A methionine sits in a loop beside the long, mostly helical binding site of this target, a YhcG N-terminal domain-containing protein from the spotted fever group. The sequence used here may cover just one domain.

Target: MSNTLSNESYTNLIKNLKQEISKARIRAHLAANKELIVLYWHIGKLILARQNKEKWGSKVIQNISDDLCKEFPKMQGLSYQNLSYMRQFFAEYNNDQILQPPVGEITWSHNIIIFSKLKNINQRIWYAQQTIENAWSRNVLSLQIKSNLHERSAKGINNFSNTLPEL

Starting design, a 75-residue minibinder: DRMSPEQLLVRAIAGFMAAYQLFQSAGPERKEEILALLRRAYSYLARYESGDDPDLDEFFAGFKATVRRLIRALE

Here is the predicted structure of the unmutated complex.
């Protein structure tokens, strides 16, 4: 019995294996990203609850950051600024919004750009969805927000009927 | 000896973040190291004793569930 694959059959087998490995990696990264987003929202909830109930003063976030950095000096992502972003994230998003696409499916850094620059939840969701659909980097996302793309897209439907693009 | 809730929180967050950063940089092929970090984080969370602070109770329960889900996904 021959088990020899042709060069084309072997090439297709390797290509299919690479695709399945890539799909599995993508799913694992999306799952881990969602858990990070959910954790940061809950850290923000805890920070805000502590500020409202305790006389930790304006330094509660700094104290938490200092404790984390002292204990784990090589840890990334637990800076004062990042903890402050987590507090804002909780204050401005509800539980359903963080559990659903697109918010849980883009990185924390993308989410920071969105909620730092936009206050309207419909705009936030729109730019998060565009980030997924167009695979925008953080820099591209920031530029798109600056250009008011969501407004141009809505007006483009109306304005586009008045002007024809060059052929 | 006995860690405060804040010390347990700090250690658990740090363990989770170390696991996350390793996963992002090296991928799932370093899964046993990632699991060790997640299990260390879980051990700190499991040491939390419920008291009269419902915010901490909720946070630790939710964070424990998060870490458990990730451990199961990698096992």
């Amino acid at each position: 019995m021959s088990n020899t694959l042709s060069n084309e059959s072997y090439t297709n087998l390797i290509k299919n294996l690479k695709q399945e490995i890539s799909k599995a990696r993508i799913r694992a990264h999306l799952a881990a990203n969602k858990e990070l987003i959910v954790l940061y929202w809950h850290i923000g909830k805890l920070i805000l609850a502590r500020q409202n109930k305790e006389k930790w003063g304006s330094k509660v976030i700094q104290n938490i950051s200092d404790d984390l950095c002292k204990e784990f000096p090589k840890m990334q992502g637990l800076s004062y600024q990042n903890l402050s972003y987590m507090r804002q994230f909780f204050a401005e998003y509800n539980n359903d919004q963080i559990l659903q696409p697109p918010v849980g499916e883009i990185t924390w850094s993308h989410n920071i750009i969105i909620f730092s620059k936009l206050k309207n939840i419909n705009q936030r969701i729109w730019y998060a969805q565009q980030t997924i659909e167009n695979a925008w980097s953080r820099n591209v996302l920031s530029l798109q927000i600056k250009s008011n793309l969501h407004e141009r897209s809505a007006k483009g439907i109306n304005n586009f009927s008045n002007t024809l693009p060059e052929l | 000896d006995r860690m405060s809730p804040e010390q347990l929180l700090v250690r658990a967050i740090a363990g989770f973040m170390a696991a996350y950063q390793l996963f992002q940089s090296a991928g799932p092929e370093r899964k046993e190291e990632i699991l060790a970090l997640l299990r260390r984080a879980y051990s700190y969370l499991a040491r939390y004793e419920s008291g009269d602070d419902p915010d901490l109770d909720e946070f630790f329960a939710g964070f424990k569930a998060t870490v458990r889900r990730l451990i199961r996904a990698l096992e």

All structures here are computed, and every effect on binding is a judgment drawn from a predicted interface, with nothing measured. Each variant is built on and compared with the reference, the best design so far. Mutations are always in the binder, and the partners they touch belong to the target.

We begin with Asp53 to Tyr, at a loop residue that forms a salt bridge with the target's Arg50. The mutation is a large predicted loss for binding. No reliable complex emerges, plausibly because a bulky, neutral ring cannot replace a short carboxylate paired with arginine.

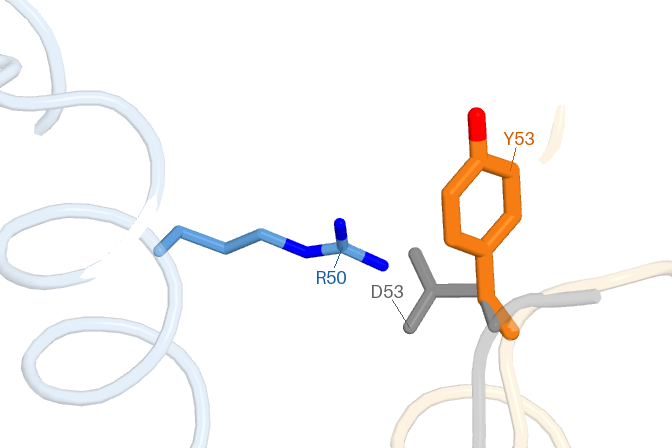
Asp53 to Tyr beside the target's Arg50, with the old side chain gray, the new one orange and target residues blue. In every panel, a dashed line is a polar contact in that particular model; only those that persist from model to model count as bonds in the text.

Leu56, in helix 3, rests against the target's Leu46 and Arg50. Here is the call for Leu56 to Glu: predicted binding is sharply down. The binder finds no convincing position. Glutamate could in principle pair with arginine, but burying its charge against Leu46 probably costs more.

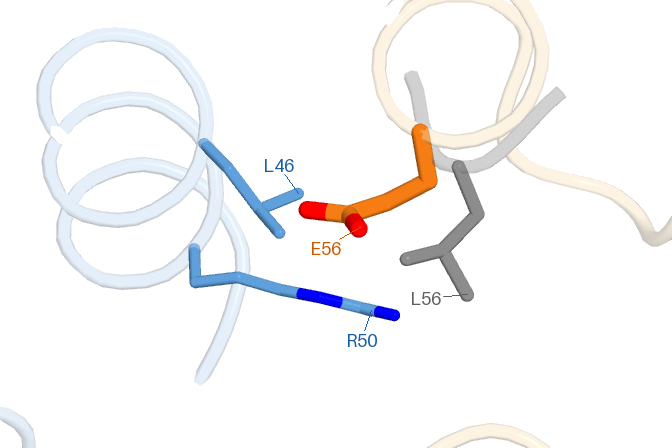
Leu56 to Glu near the target's Leu46 and Arg50, with the variant laid onto the earlier design's pose.

One variant combines Arg11 to Tyr, Met17 to Tyr and Phe23 to Pro in helix 1. Arg11 pairs with the target's Glu71, Met17 touches Leu36, Tyr40, Met75 and Leu78, and Phe23 covers Ala28, His29 and Ala32. Together, the mutations are predicted to impair binding severely, and the pose becomes uncertain. A lost salt bridge, crowding or a helix disrupted by proline could each contribute.

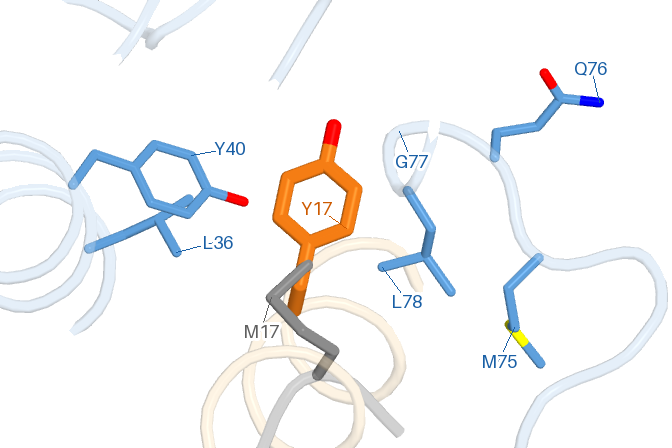
Met17 to Tyr among the target's Leu36, Tyr40, Met75, Gln76, Gly77 and Leu78.

Now take Met17 to Tyr alone, replacing the flexible chain that lies among the target's Leu36, Tyr40, Met75 and Leu78. This variant is predicted to bind much worse, again without a dependable pose. The mutation is damaging by itself, likely because a rigid ring with a polar tip fits this greasy hollow poorly.

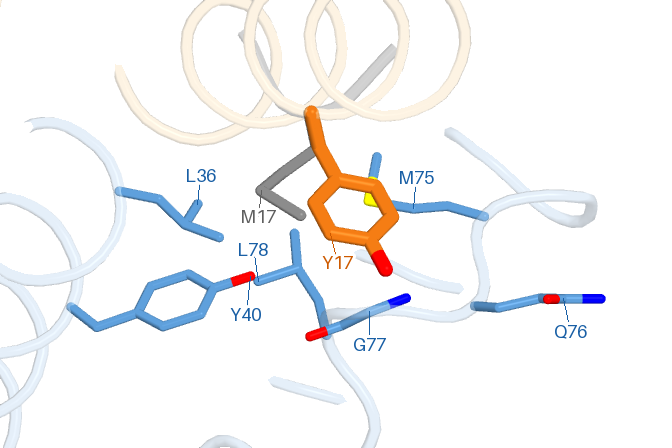
The single mutation Met17 to Tyr, with the target's Leu36, Tyr40, Met75 and Leu78.

Ala14 sets its methyl group against the target's Phe72. Ala14 to Trp is a major loss for predicted binding. No trustworthy arrangement results, which suggests that helix 1 lies too close to the target here to admit an indole ring.

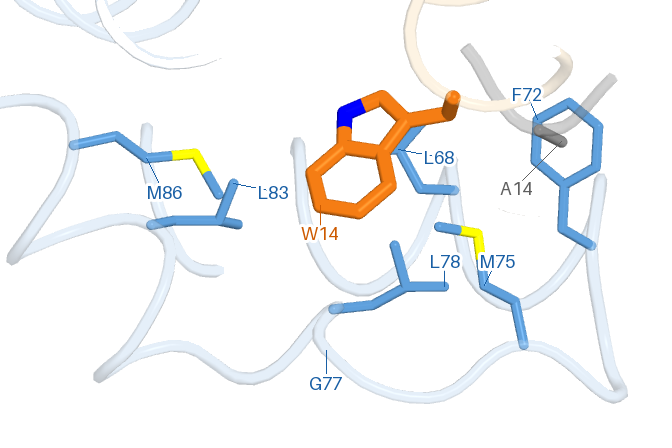
Ala14 to Trp amid target residues including Leu68, Phe72, Met75 and Leu78.

Nearby, Ile13 contacts the target's Ile43 and Leu78. For Ile13 to Val, the call is that computed binding falls steeply. The complex is no longer placed with confidence, and the contacts do not explain so large a response to removing one carbon.

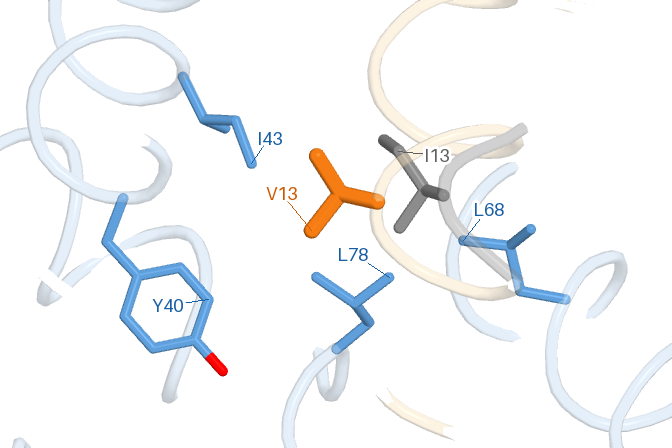
Ile13 to Val near the target's Tyr40, Ile43, Leu68 and Leu78.

Asp55, in helix 3, touches the target's Ala49 and forms a salt bridge with Lys53. When introduced into this binder, Asp55 to Glu impairs predicted binding. The longer acid pairs with Arg50 instead, while the binder's Pro28 gains contact with Arg25. Aspartate's reach seems better matched to Lys53.

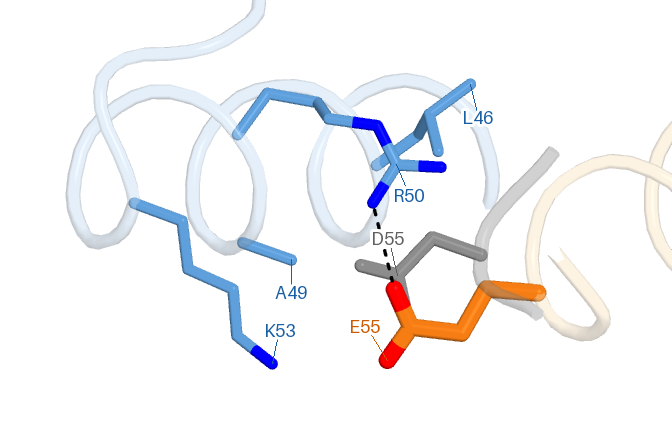
Asp55 to Glu with the target's Leu46, Ala49, Arg50 and Lys53.

Asp53 to Glu lengthens the loop acid that pairs with the target's Arg50. So here's the deal with this variant: it is expected to bind far worse. The salt bridge survives, but the carboxylate now approaches the target's Glu54. The binder's Met17 trades Leu36 for Gly77, Tyr20 loses Ala32, and Asp55 loses Ala49. Repulsion between the acids may unsettle the wider interface.

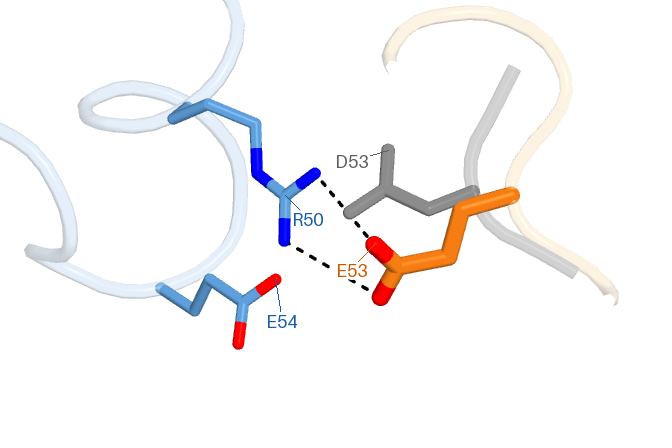
Asp53 to Glu beside the target's Arg50 and Glu54.

Ala73, near the end of helix 3, has no consistent partner on the target. Ala73 to Val is a predicted gain for binding. Valine reaches the target's Ala28 and Ala31, whose small side chains probably leave room for extra nonpolar packing. This variant becomes the reference.

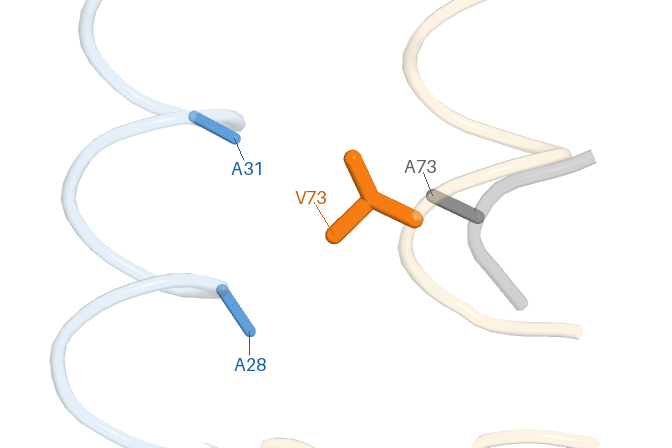
Ala73 to Val with the target's Ala28 and Ala31.

Asp55 to Gly removes the side chain paired with the target's Lys53. Here the call is that predicted binding is far down. No settled pose is found. Glycine both gives up the salt bridge and tends to loosen helices, and either could matter.

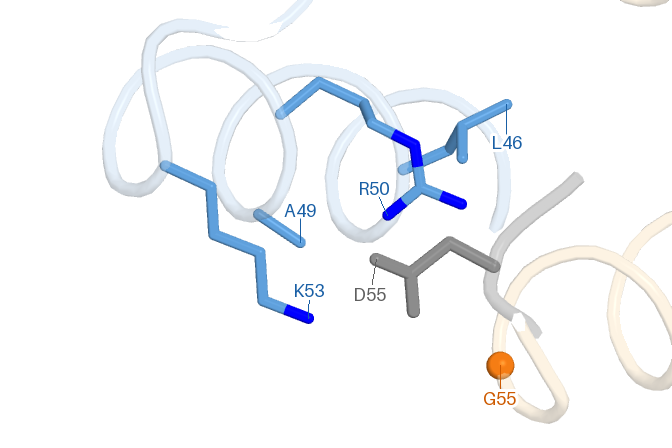
Asp55 to Gly near the target's Leu46, Ala49, Arg50 and Lys53.

In the reference, the loop residue Pro28 leans on the target's Arg25. Introducing Pro28 to Leu greatly impairs modelled binding. Leucine only grazes the target's Ile21. The binder also loses Glu29's salt bridge to Arg25, Thr66's hydrogen bond to Glu35 and Val73's contact with Ala28. Proline's rigidity may hold this end of the binder in register.

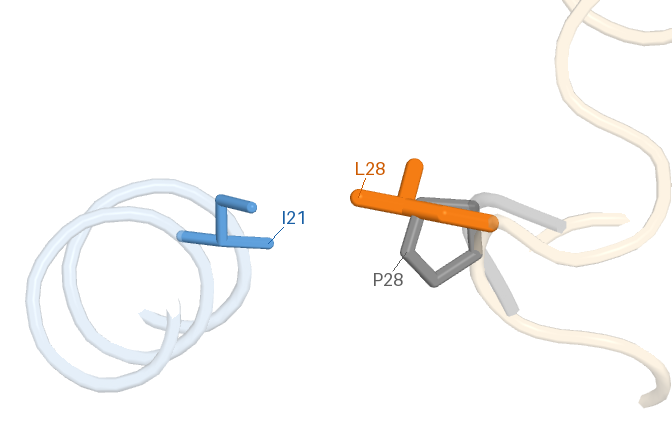
Pro28 to Leu near the target's Ile21, with the old binder laid onto the new pose.

Next come Met17 to Leu, Gln21 to Arg and Phe23 to Leu together. Met17 currently touches the target's Leu36, Tyr40 and Met75, Gln21 hydrogen-bonds to the Gln76 backbone, and Phe23 covers Ala28, His29 and Ala32. This variant is predicted to bind the target better.

Leu17 nestles against Tyr40 and Leu78, Arg21 skims Met75, and Leu23 keeps Ala28 and Ala32. Elsewhere, the binder's Gln24 gains packing with His29, Pro28 with Ala28 and Leu70 with Ala31, although Ile13 eases away from Ile43. Compact leucines may let the helices seat more closely, but no single mutation can be credited. All three join Val73 in the new reference.

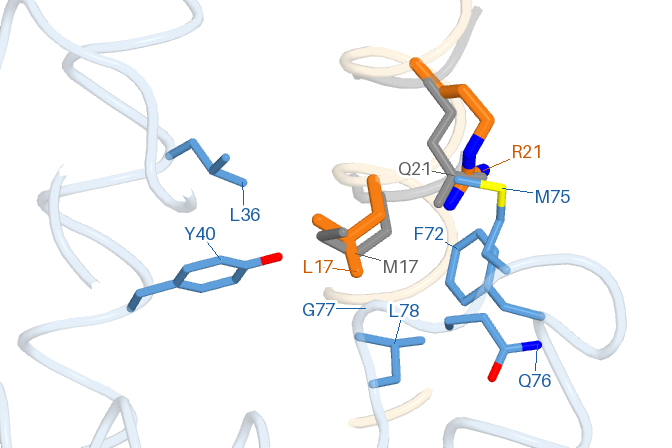
Met17 to Leu and Gln21 to Arg near target residues including Tyr40, Met75, Gln76 and Leu78.

Another variant carries Glu29 to Arg, Glu58 to Asp and Leu70 to Phe. The two acids pair with the target's Arg25 and Lys45, respectively, and Leu70 touches Ala31 and Ala32. The combination is predicted to be about binding-neutral. Arg29 has no lasting partner, Asp58 keeps Lys45, Phe70 retains only Ala32, and the binder's Thr66 loses its hydrogen bond to Glu35. The Arg25 salt bridge appears dispensable in this setting, and the reference stands.

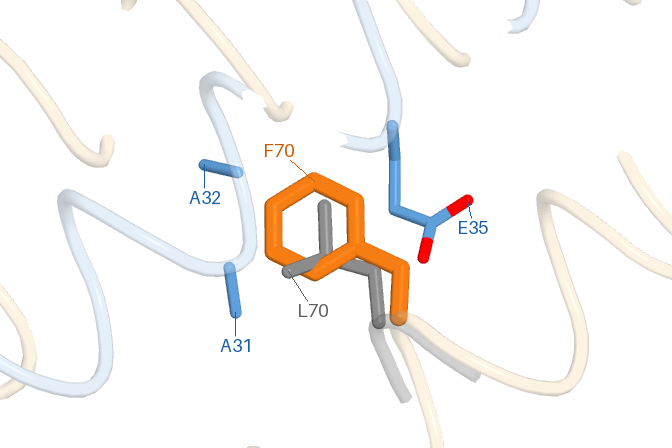
Leu70 to Phe with the target's Ala31, Ala32 and Glu35.

Consider Ala14 to Gly, Arg21 to Val and Leu74 to Gln. Ala14 rests on the target's Phe72, while Arg21 and Leu74 merely brush Met75 and Ala28. The call for this set is that predicted binding is down. Gly14 hardly reaches Leu68, Phe72 and Met75, and neither Val21 nor Gln74 holds a contact. The binder's Leu23 gains a backbone hydrogen bond to His29, but Pro28 loses Ala28 and Arg69 loses packing with Glu35. Removing the methyl at position 14 is a plausible cause, though it is not isolated.

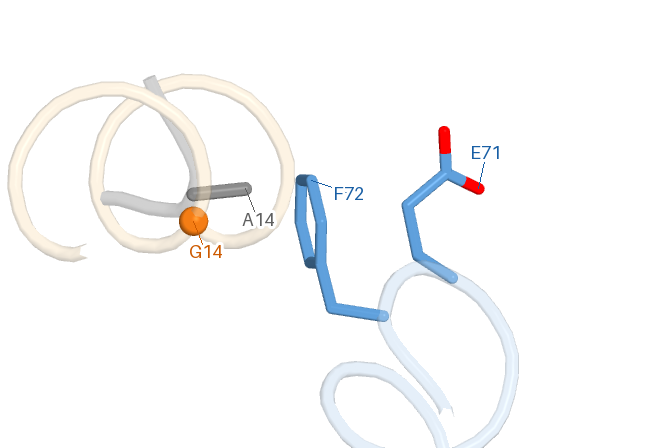
Ala14 to Gly beside the target's Glu71 and Phe72.

Leu23 to Phe, Glu29 to Leu and Glu58 to Ser alter the packing on the target's Ala28 and Ala32 and the salt bridges to Arg25 and Lys45. Together they have little effect on predicted binding. Phe23 touches both alanines, Leu29 finds Ala28, and Ser58 has no steady partner. The binder's Pro28 loses its contacts and Arg69 its packing with Glu35, while Ala14 gains Met75, Leu70 gains Glu35, and the Gly27 backbone hydrogen-bonds to Arg25. Gains may offset losses, and the reference is kept.

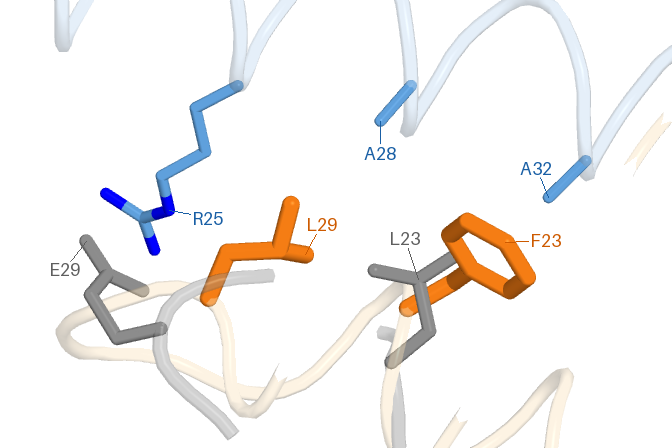
Leu23 to Phe and Glu29 to Leu with the target's Arg25, Ala28 and Ala32.

Now combine Ile13 to Ser, Gln24 to Arg and Ala26 to Lys. Ile13 only lightly touches the target's Ile43, Gln24 packs and hydrogen-bonds with His29, and Ala26 has no regular partner. This variant is expected to bind about the same, so it is not carried forward. Ser13 grazes Leu78, Arg24 grazes His29 and Thr107, Lys26 stays unengaged, and the binder's Leu17 loses Leu78. Tolerating serine is surprising after the valine result, so the role of position 13 may depend on its surroundings.

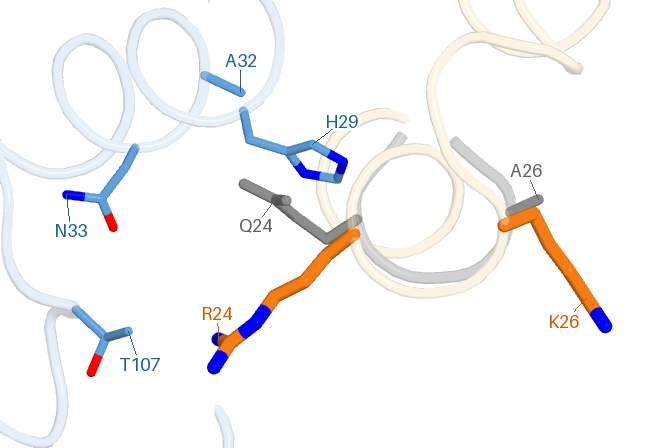
Gln24 to Arg and Ala26 to Lys near the target's His29, Ala32, Asn33 and Thr107.

Thr66, in helix 3, both packs against and hydrogen-bonds to the target's Glu35. Thr66 to Ser is essentially binding-neutral in the prediction. Serine keeps the hydrogen bond, and the binder's Arg11 picks up contact with Phe72. Threonine's methyl seems to add little, and the reference is unchanged.

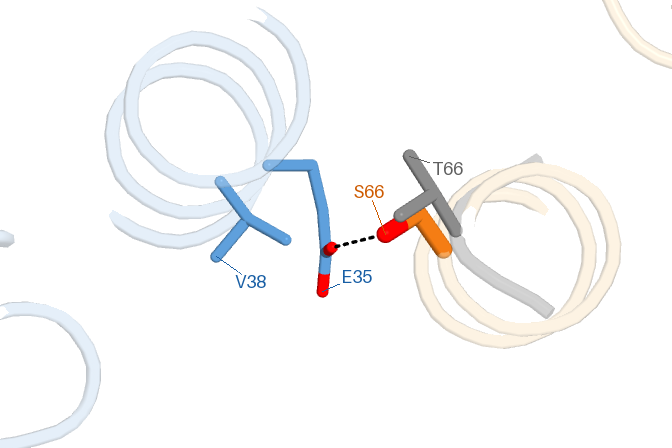
Thr66 to Ser with the target's Glu35 and Val38.

The best design overall carries Met17 to Leu, Gln21 to Arg, Phe23 to Leu and Ala73 to Val. Its modelled interface is confident, and it is predicted to bind far better than the start.

Final design: DRMSPEQLLVRAIAGFLAAYRLLQSAGPERKEEILALLRRAYSYLARYESGDDPDLDEFFAGFKATVRRLIRVLE

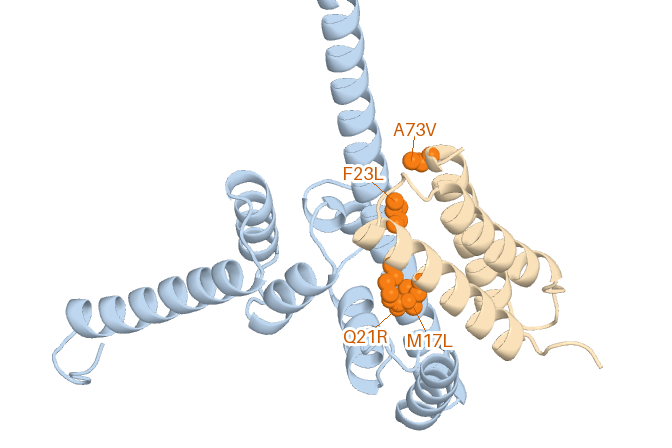
The whole final complex, with the target pale blue, the binder pale orange and side chains that differ from the start as orange spheres.

For this target, the predictions favor closely fitted nonpolar side chains along two binder helices. These include alanine at 14 against the target's Phe72, an aliphatic residue such as leucine at 17 against Tyr40 and Leu78, leucine at 56 against Leu46, and valine at 73 over Ala28 and Ala31. The binder's Val10, Phe16, Tyr20, Phe59 and Phe63 complete the modelled packing but were never varied.

The predictions also favor aspartate at binder positions 53 and 55, facing the target's Arg50 and Lys53, and proline at 28. There appears to be more freedom at 24, 29 and 58, while 23 accepts leucine or phenylalanine and 66 accepts threonine or serine. They argue against large rings at 14, 17 and 53, an acid at 56, glycine at 55 and lengthening either aspartate, and they advise caution at 13.